Designing a minibinder against the ribosome maturation factor RimP

RimP from Streptococcus pneumoniae serotype 4 is a protein that helps the small ribosomal subunit mature. The site considered here is an exposed beta strand, together with the neighboring helices and loops and the C-terminal end of the chain. All structures and outcomes described below are computed, and none has been measured in an experiment.

Target sequence: MDAIATIVELVREVVEPVIEAPFELVDIEYGKIGSDMILSIFVDKPEGITLNDTADLTEIISPVLDTIKPDPFPEQYFLEITSPGLERPLKTKDAVAGAVGKYIHVGLYQAIDKQKVFEGTLLAFEEDELTMEYMDKTRKKTVQIPYSLVSKARLAVKL

Starting binder, 65 residues: QEFFDEEDLRRAGFEVVDDEAVVREYEDDDGENLIYILRARRKGRPATLIFDENGEILSTRLRLR

Predicted starting complex, target first:
Amino acid sequence: MDAIATIVELVREVVEPVIEAPFELVDIEYGKIGSDMILSIFVDKPEGITLNDTADLTEIISPVLDTIKPDPFPEQYFLEITSPGLERPLKTKDAVAGAVGKYIHVGLYQAIDKQKVFEGTLLAFEEDELTMEYMDKTRKKTVQIPYSLVSKARLAVKL
Amino acid sequence: QEFFDEEDLRRAGFEVVDDEAVVREYEDDDGENLIYILRARRKGRPATLIFDENGEILSTRLRLR
């Protein structure tokens, strides 16, 4: 069991019970993007999430994250409350192939270059291998990722 | 033209840092869209807000620690 999957499971255990109707917990992600560690909570509501909803959810979620013992977070992080409209899963090889040229988020079963999350531009998908360009702090880098290592892929927004 | 109301932001506990949003193109299942990225603070901590073209919130990111 890897450390990122464990953090997401622990977070789900304390967060899911406090997200009540009309809200629906859609997904949880945790990883390093650029220089920042980001904990993303994807939440929906029938009429759509409002600004006040994100503020209210932050106040509800933040304290329960502090209840997890021992503290599972290895470093400082941001809490992100996100509409599912920003999440578009790429669940098949064909979907990944269709995302060439787009900014994507990829989670891995095993680390490559000591990272289990890559977020950047998908330059190519050839012979079941993703080529991604991403930022490591201030440096632009390229990584090759076998599709067999991909645990999760989705479109992403470059900030 | 602004896609946010500063009084609504203030009531939700956000203080705007820059009064101009960064505009990005974003493609989803509905096609190409514009999103607006606004830098703010909440309770003295850095925050980033992302809005759609209609002024609806898409994401709020806040430093917790």
């Amino acid at each position: 069991m890897d450390a990122i999957a464990t953090i997401v499971e622990l977070v789900r255990e304390v967060v899911e019970p406090v997200i009540e109707a009309p809200f629906e917990l859609v997904d949880i992600e945790y990883g390093k993007i650029g220089s920042d560690m980001i904990l993303s909570i994807f939440v929906d509501k029938p009429e759509g999430i409002t600004l006040n909803d994100t503020a209210d959810l932050t106040e509800i979620i933040s304290p329960v994250l502090d209840t997890i013992k021992p503290d599972p977070f290895p470093e400082q992080y941001f809490l992100e409350i996100t509409s599912p409209g920003l999440e578009r899963p790429l669940k098949t090889k064909d979907a990944v192939a269709g995302a060439v040229g787009k900014y994507i988020h990829v989670g891995l079963y095993q680390a490559i270059d000591k990272q289990k999350v890559f977020e950047g531009t998908l330059l190519a998908f050839e012979e079941d291998e993703l080529t991604m360009e991403y930022m490591d702090k201030t440096r632009k880098k390229t990584v090759q990722i076998p599709y067999s290592l991909v645990s999760k892929a989705r479109l992403a927004v470059k900030l | 033209q602004e896609f946010f109301d500063e009084e609504d932001l203030r009531r939700a506990g956000f203080e705007v840092v820059d009064d101009e949003a960064v505009v990005r193109e974003y493609e989803d299942d509905d096609g190409e869209n514009l999103i607006y990225i606004l830098r703010a603070r909440r309770k003295g901590r850095p925050a980033t807000l992302i809005f759609d073209e209609n002024g609806e919130i898409l994401s709020t990111r806040l430093r917790l620690r």

The binder's fourth strand pairs with the target strand through backbone hydrogen bonds to Tyr77, Leu79, Ile81 and Ser83. Its first helix rests on target Leu51, and its second strand meets target Val157 and Leu159. Each variant is made from the best design so far, called the parent sequence.

The first variant combines R42L, T60H and R63Y, and computed binding goes down sharply. In the parent sequence, Arg42 forms a salt bridge with target Glu59, while Thr60 and Arg63 hydrogen-bond to target Thr54 and Gln76, respectively. The variant cannot be placed reliably on the target, so the loss cannot be traced to any one change.

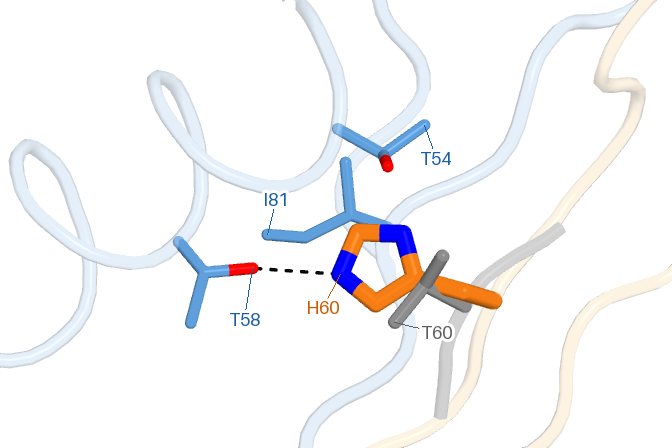
T60H is shown with target Thr54, Thr58 and Ile81, with the old side chain gray, the new one orange and target residues blue. These views use one predicted model apiece and draw its polar contacts as dashes; some don't hold up in repeat predictions, and the text doesn't count them.

Changing the fourth strand with T60I, R63T and L64I has a negative predicted effect. The hydrogen bonds to target Thr54 and Gln76 disappear, and the binder shifts: position 60 pairs with target Ser83 instead of Ile81, and position 64 with Leu79 instead of Tyr77. This slip may explain the decline, since salt bridges to target Lys102 and Glu59 also break.

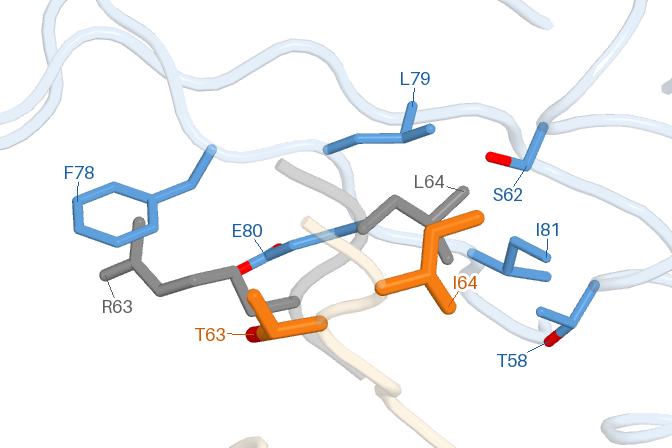
L64I and R63T appear near target Ser62, Phe78 and Leu79, with the old binder laid onto the new pose.

F3P, in a loop near the binder's N terminus, is expected to enhance affinity slightly. Neither residue contacts the target steadily, so the effect is probably indirect; binder Leu49 does gain a contact with target Leu51. F3P is carried forward.

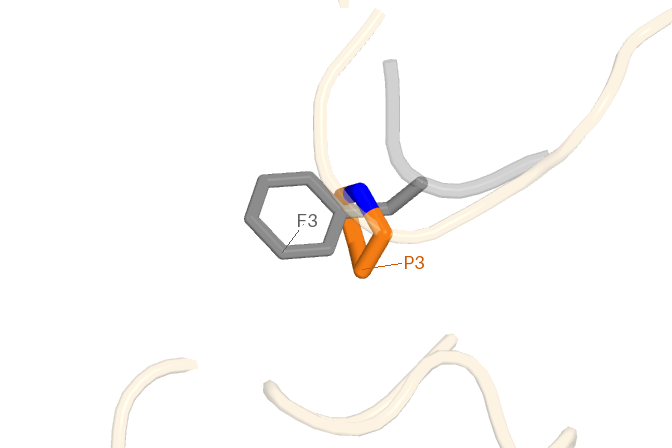
F3P is shown, with no target residue close enough to draw.

With the loop change D28E, computed binding drops steeply. Binder Asp28 grazes target Gly85 and Arg88, and the longer glutamate only brushes Leu86, which hardly explains so large an effect. Elsewhere some contacts form, but binder Ile35 leaves target Val157 and Ser59 loses its hydrogen bond to target Thr82.

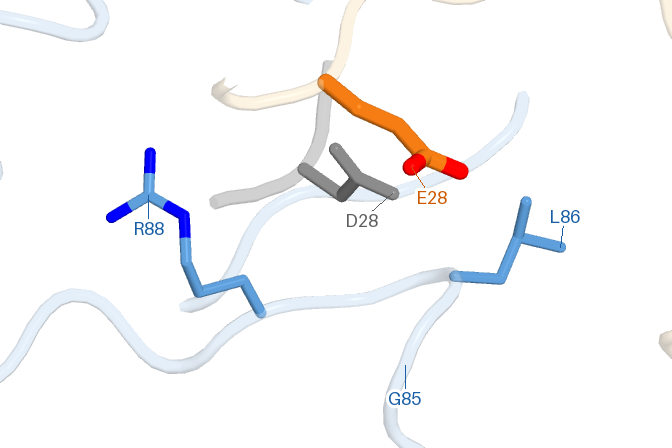
D28E is shown beside target Gly85, Leu86 and Arg88.

K43R, in another loop, leaves predicted binding essentially unchanged. Both side chains are positive and both form a salt bridge with target Glu59. The parent sequence stays.

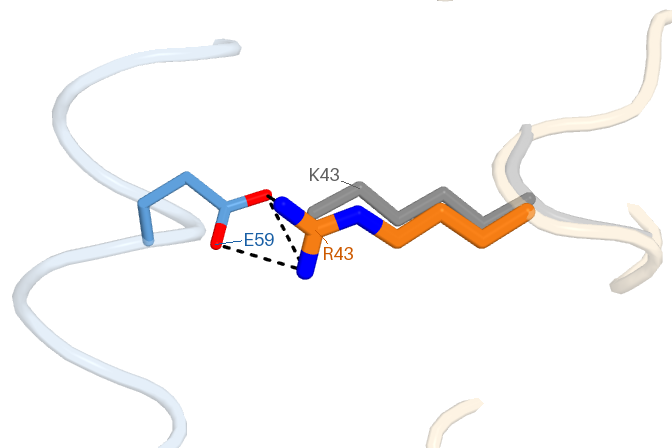
K43R is shown with target Glu59.

The next variant joins L9I, D28S and K43R, and the predicted effect is positive. Helix residue Ile9 lies against target Leu51 as leucine did, Ser28 skims target Arg88, and Arg43 keeps the bridge to Glu59. These similar contacts offer little explanation. K43R was neutral alone, which points toward the other changes without separating them. All three enter the parent sequence.

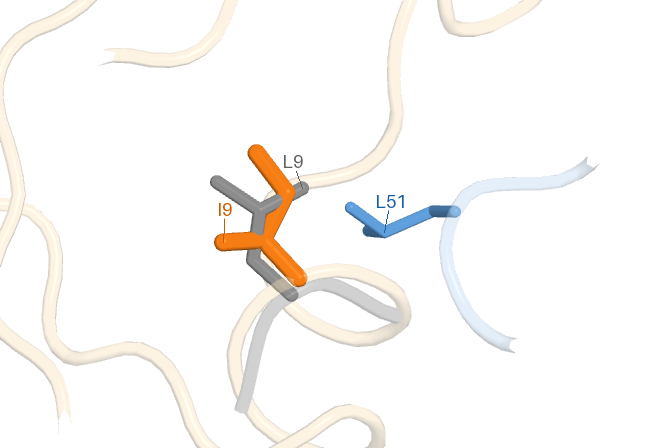
L9I is shown with target Leu51.

Together, E27Q, T60H and R61L are expected to reduce affinity greatly. They remove the charges that paired binder Glu27 with target Lys102 and binder Arg61 with target Glu80, along with the threonine facing Thr54. No dependable binding arrangement emerges. Both variants containing His60 behave this way, which casts suspicion on it without proving it responsible.

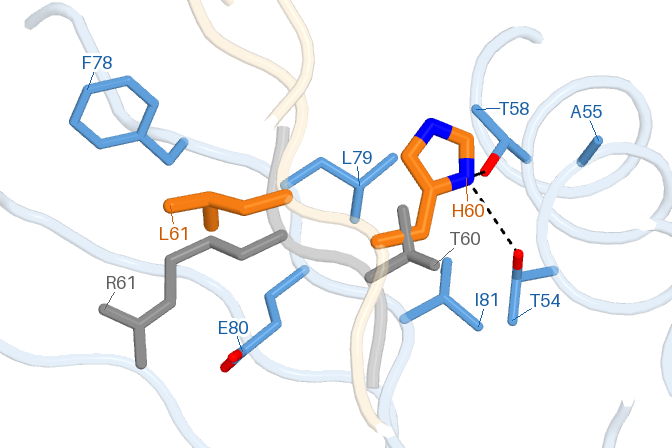
T60H and R61L appear with target residues including Thr54, Phe78, Glu80 and Ile81.

S59A makes no appreciable difference to computed binding. On the fourth strand, Ser59 hydrogen-bonds to target Glu80 and Thr82, whereas alanine simply rests against them. The hydroxyl therefore seems dispensable, but the change is not adopted.

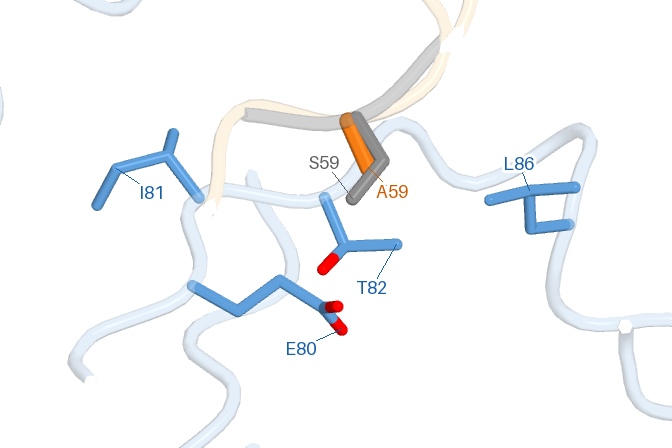
S59A is shown with target Glu80, Ile81, Thr82 and Leu86.

Combining E20D, N33Q and S59A is also predicted to be neutral. Binder positions 20, in a loop, and 33, on the second strand, have no lasting target contact before or after, and Ala59 sits as it did alone. The parent sequence is retained.

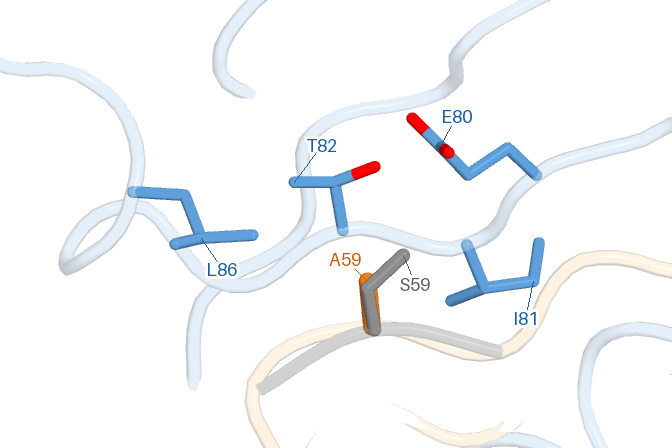
S59A in the triple variant appears near target Glu80 and Thr82.

For S28G, R61W and L64V, the predicted effect is negative. Trp61 keeps arginine's contacts with target Ile38 and Phe78 but offers Glu80 a hydrogen bond in place of a salt bridge. The shorter Val64 no longer reaches target Ser62, and Gly28 makes only glancing contact. Binder Glu27 also loses target Lys102. Any of these differences could contribute.

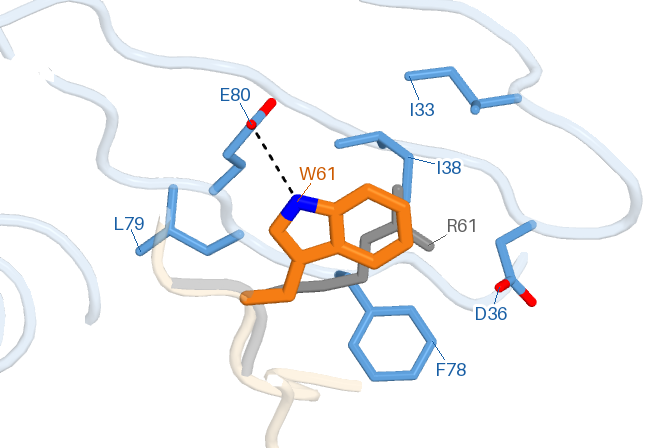
R61W appears near target Ile38, Phe78 and Glu80, with the old binder laid onto the new pose.

P46I, on the third strand, lowers computed binding. Proline only brushes target Phe78 and isoleucine has no steady contact, so direct interactions explain little. Proline's rigid ring may help maintain the binder's local shape.

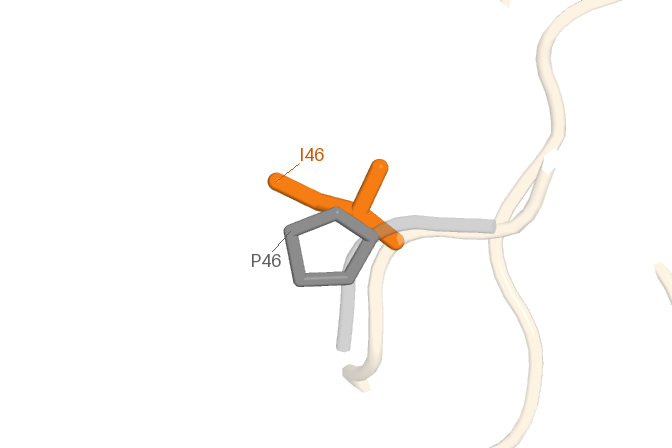
P46I is shown, with no target residue near enough to include.

At the binder's C terminus, R65L is expected to reduce affinity. Arg65 forms salt bridges with target Asp66 and Asp71 in the parent sequence. Leucine still lies against target Gln76 and Tyr77 but cannot pair with the acids, suggesting that positive charge matters here.

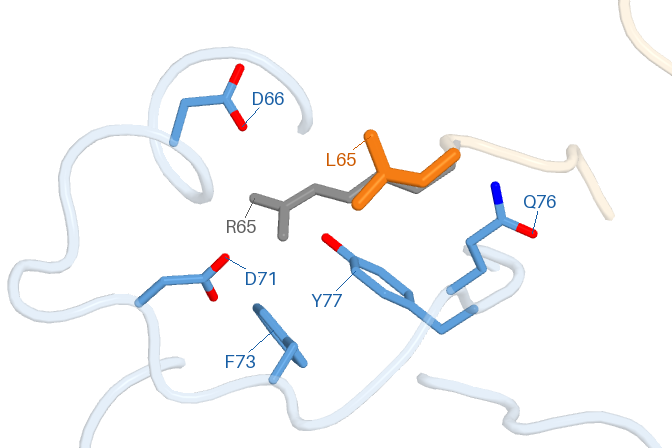
R65L is shown with target Asp66, Asp71, Phe73, Gln76 and Tyr77.

Computed binding goes down with I37Q, on the second strand. Isoleucine nestles against target Leu159, whereas the polar glutamine finds no steady partner. Losing this hydrophobic contact may loosen the surrounding interface, as binder Arg24, Tyr26 and Glu27 also lose interactions.

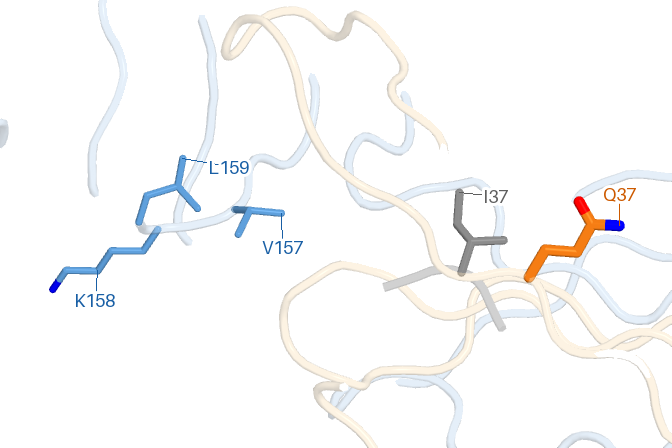
I37Q is shown beside target Val157, Lys158 and Leu159.

R63Q, on the fourth strand, has a positive predicted effect. Glutamine stays against target Phe78 but gives up the hydrogen bond to Gln76. Nearby, binder Arg65 loses its bridge to target Asp66 and gains hydrogen bonds to the backbone of Phe73 and Pro74. Removing a neighboring positive charge may let the terminal arginine settle more favorably. R63Q is carried forward.

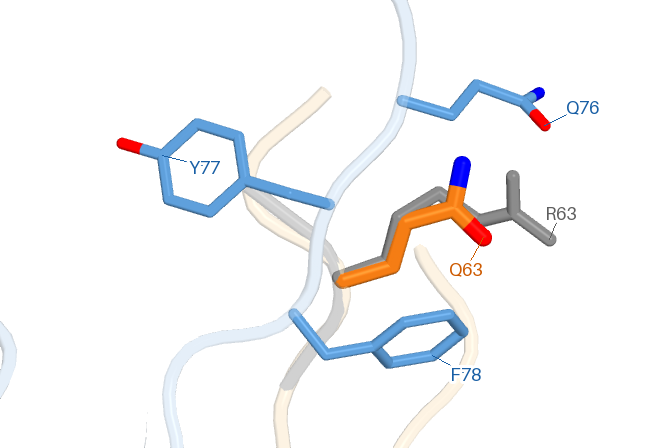
R63Q is shown with target Gln76, Tyr77 and Phe78.

With D29W, R42F and T60F, computed binding falls far below that of the parent sequence. All three aromatic rings find target surface to lie on, but the salt bridges to target Arg88 and Glu59 and the hydrogen bond to Thr54 vanish. Added bulk apparently fails to replace this set of polar interactions.

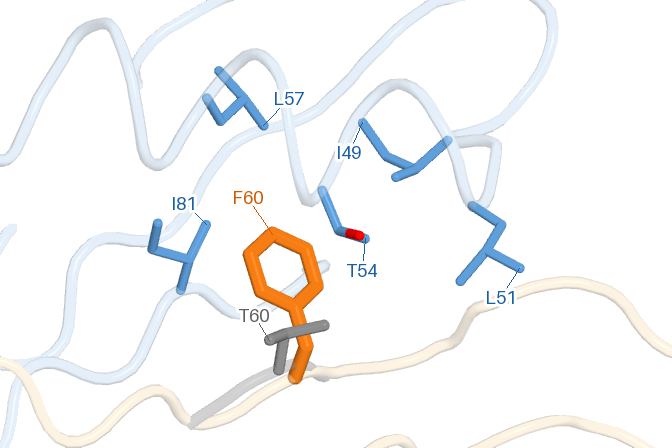
T60F appears among target Ile49, Leu51, Thr54, Leu57 and Ile81.

The combination I9V, S28Q and R65W is expected to reduce affinity. Val9 retains target Leu51, and Gln28 makes only faint contacts. Trp65 rests on target Glu75, Gln76 and Tyr77 but loses the Asp71 bridge and the hydrogen bonds to the target backbone. This agrees with R65L, although the other changes may contribute.

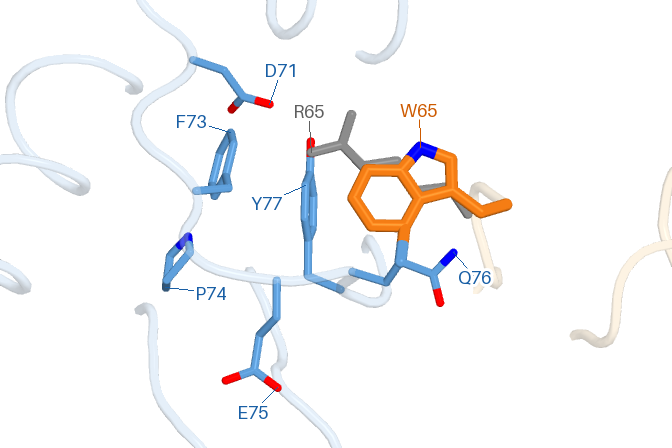
R65W is shown with target Asp71 and Phe73 through Tyr77.

Q63E leaves computed binding about level and is not adopted. Glutamate keeps the contact with target Phe78 and adds a hydrogen bond to Gln76. Since arginine made such a bond too, it does not seem to decide the preference here.

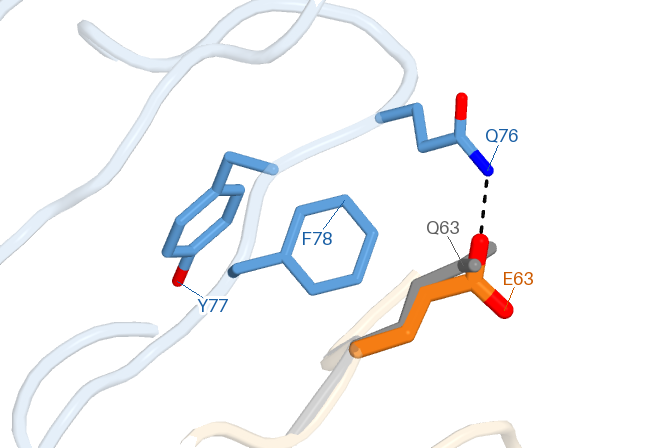
Q63E is shown with target Gln76, Tyr77 and Phe78.

The best design overall carries F3P, L9I, D28S, K43R and R63Q. Its predicted binding is far better than that of the start, and its interface is modelled with confidence.

Final sequence: QEPFDEEDIRRAGFEVVDDEAVVREYESDDGENLIYILRARRRGRPATLIFDENGEILSTRLQLR

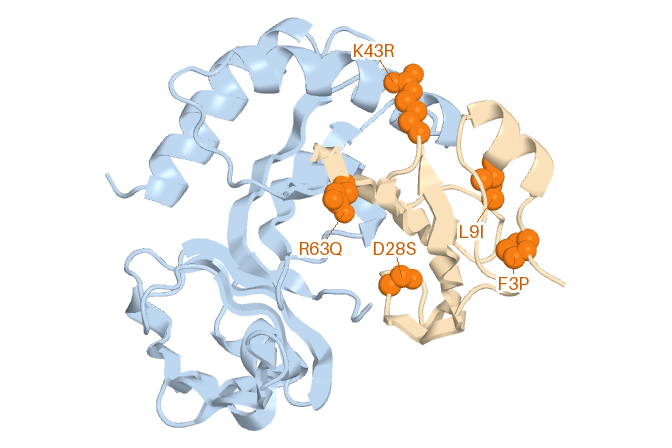
The final complex shows the target in pale blue and the binder in pale orange, with side chains that differ from the start as orange spheres.

The predictions favor a binder strand, spanning positions 58 to 65, paired with target Tyr77 through Ser83. Along it they favor glutamine or glutamate over arginine at 63, and Arg65 beside target Asp71, while accepting serine or alanine at 59. Thr60, Arg61 and Leu64 appear worth keeping, although they were replaced only alongside other changes.

Around this strand, the favored design covers target Leu51 with hydrophobic residues at 9, 12, 14 and 57, and target Leu159 with Ile37 and Ile50. Binder acids at 27 and 29 face target Lys102 and Arg88, and basic residues at 42 and 43 face Glu59. Prolines at 3 and 46 are preferred despite making little or no contact. The predictions argue against glutamate at 28, a polar residue such as glutamine at 37, hydrophobic replacements at 65, and combinations that enlarge position 60 or trade salt bridges for bulk.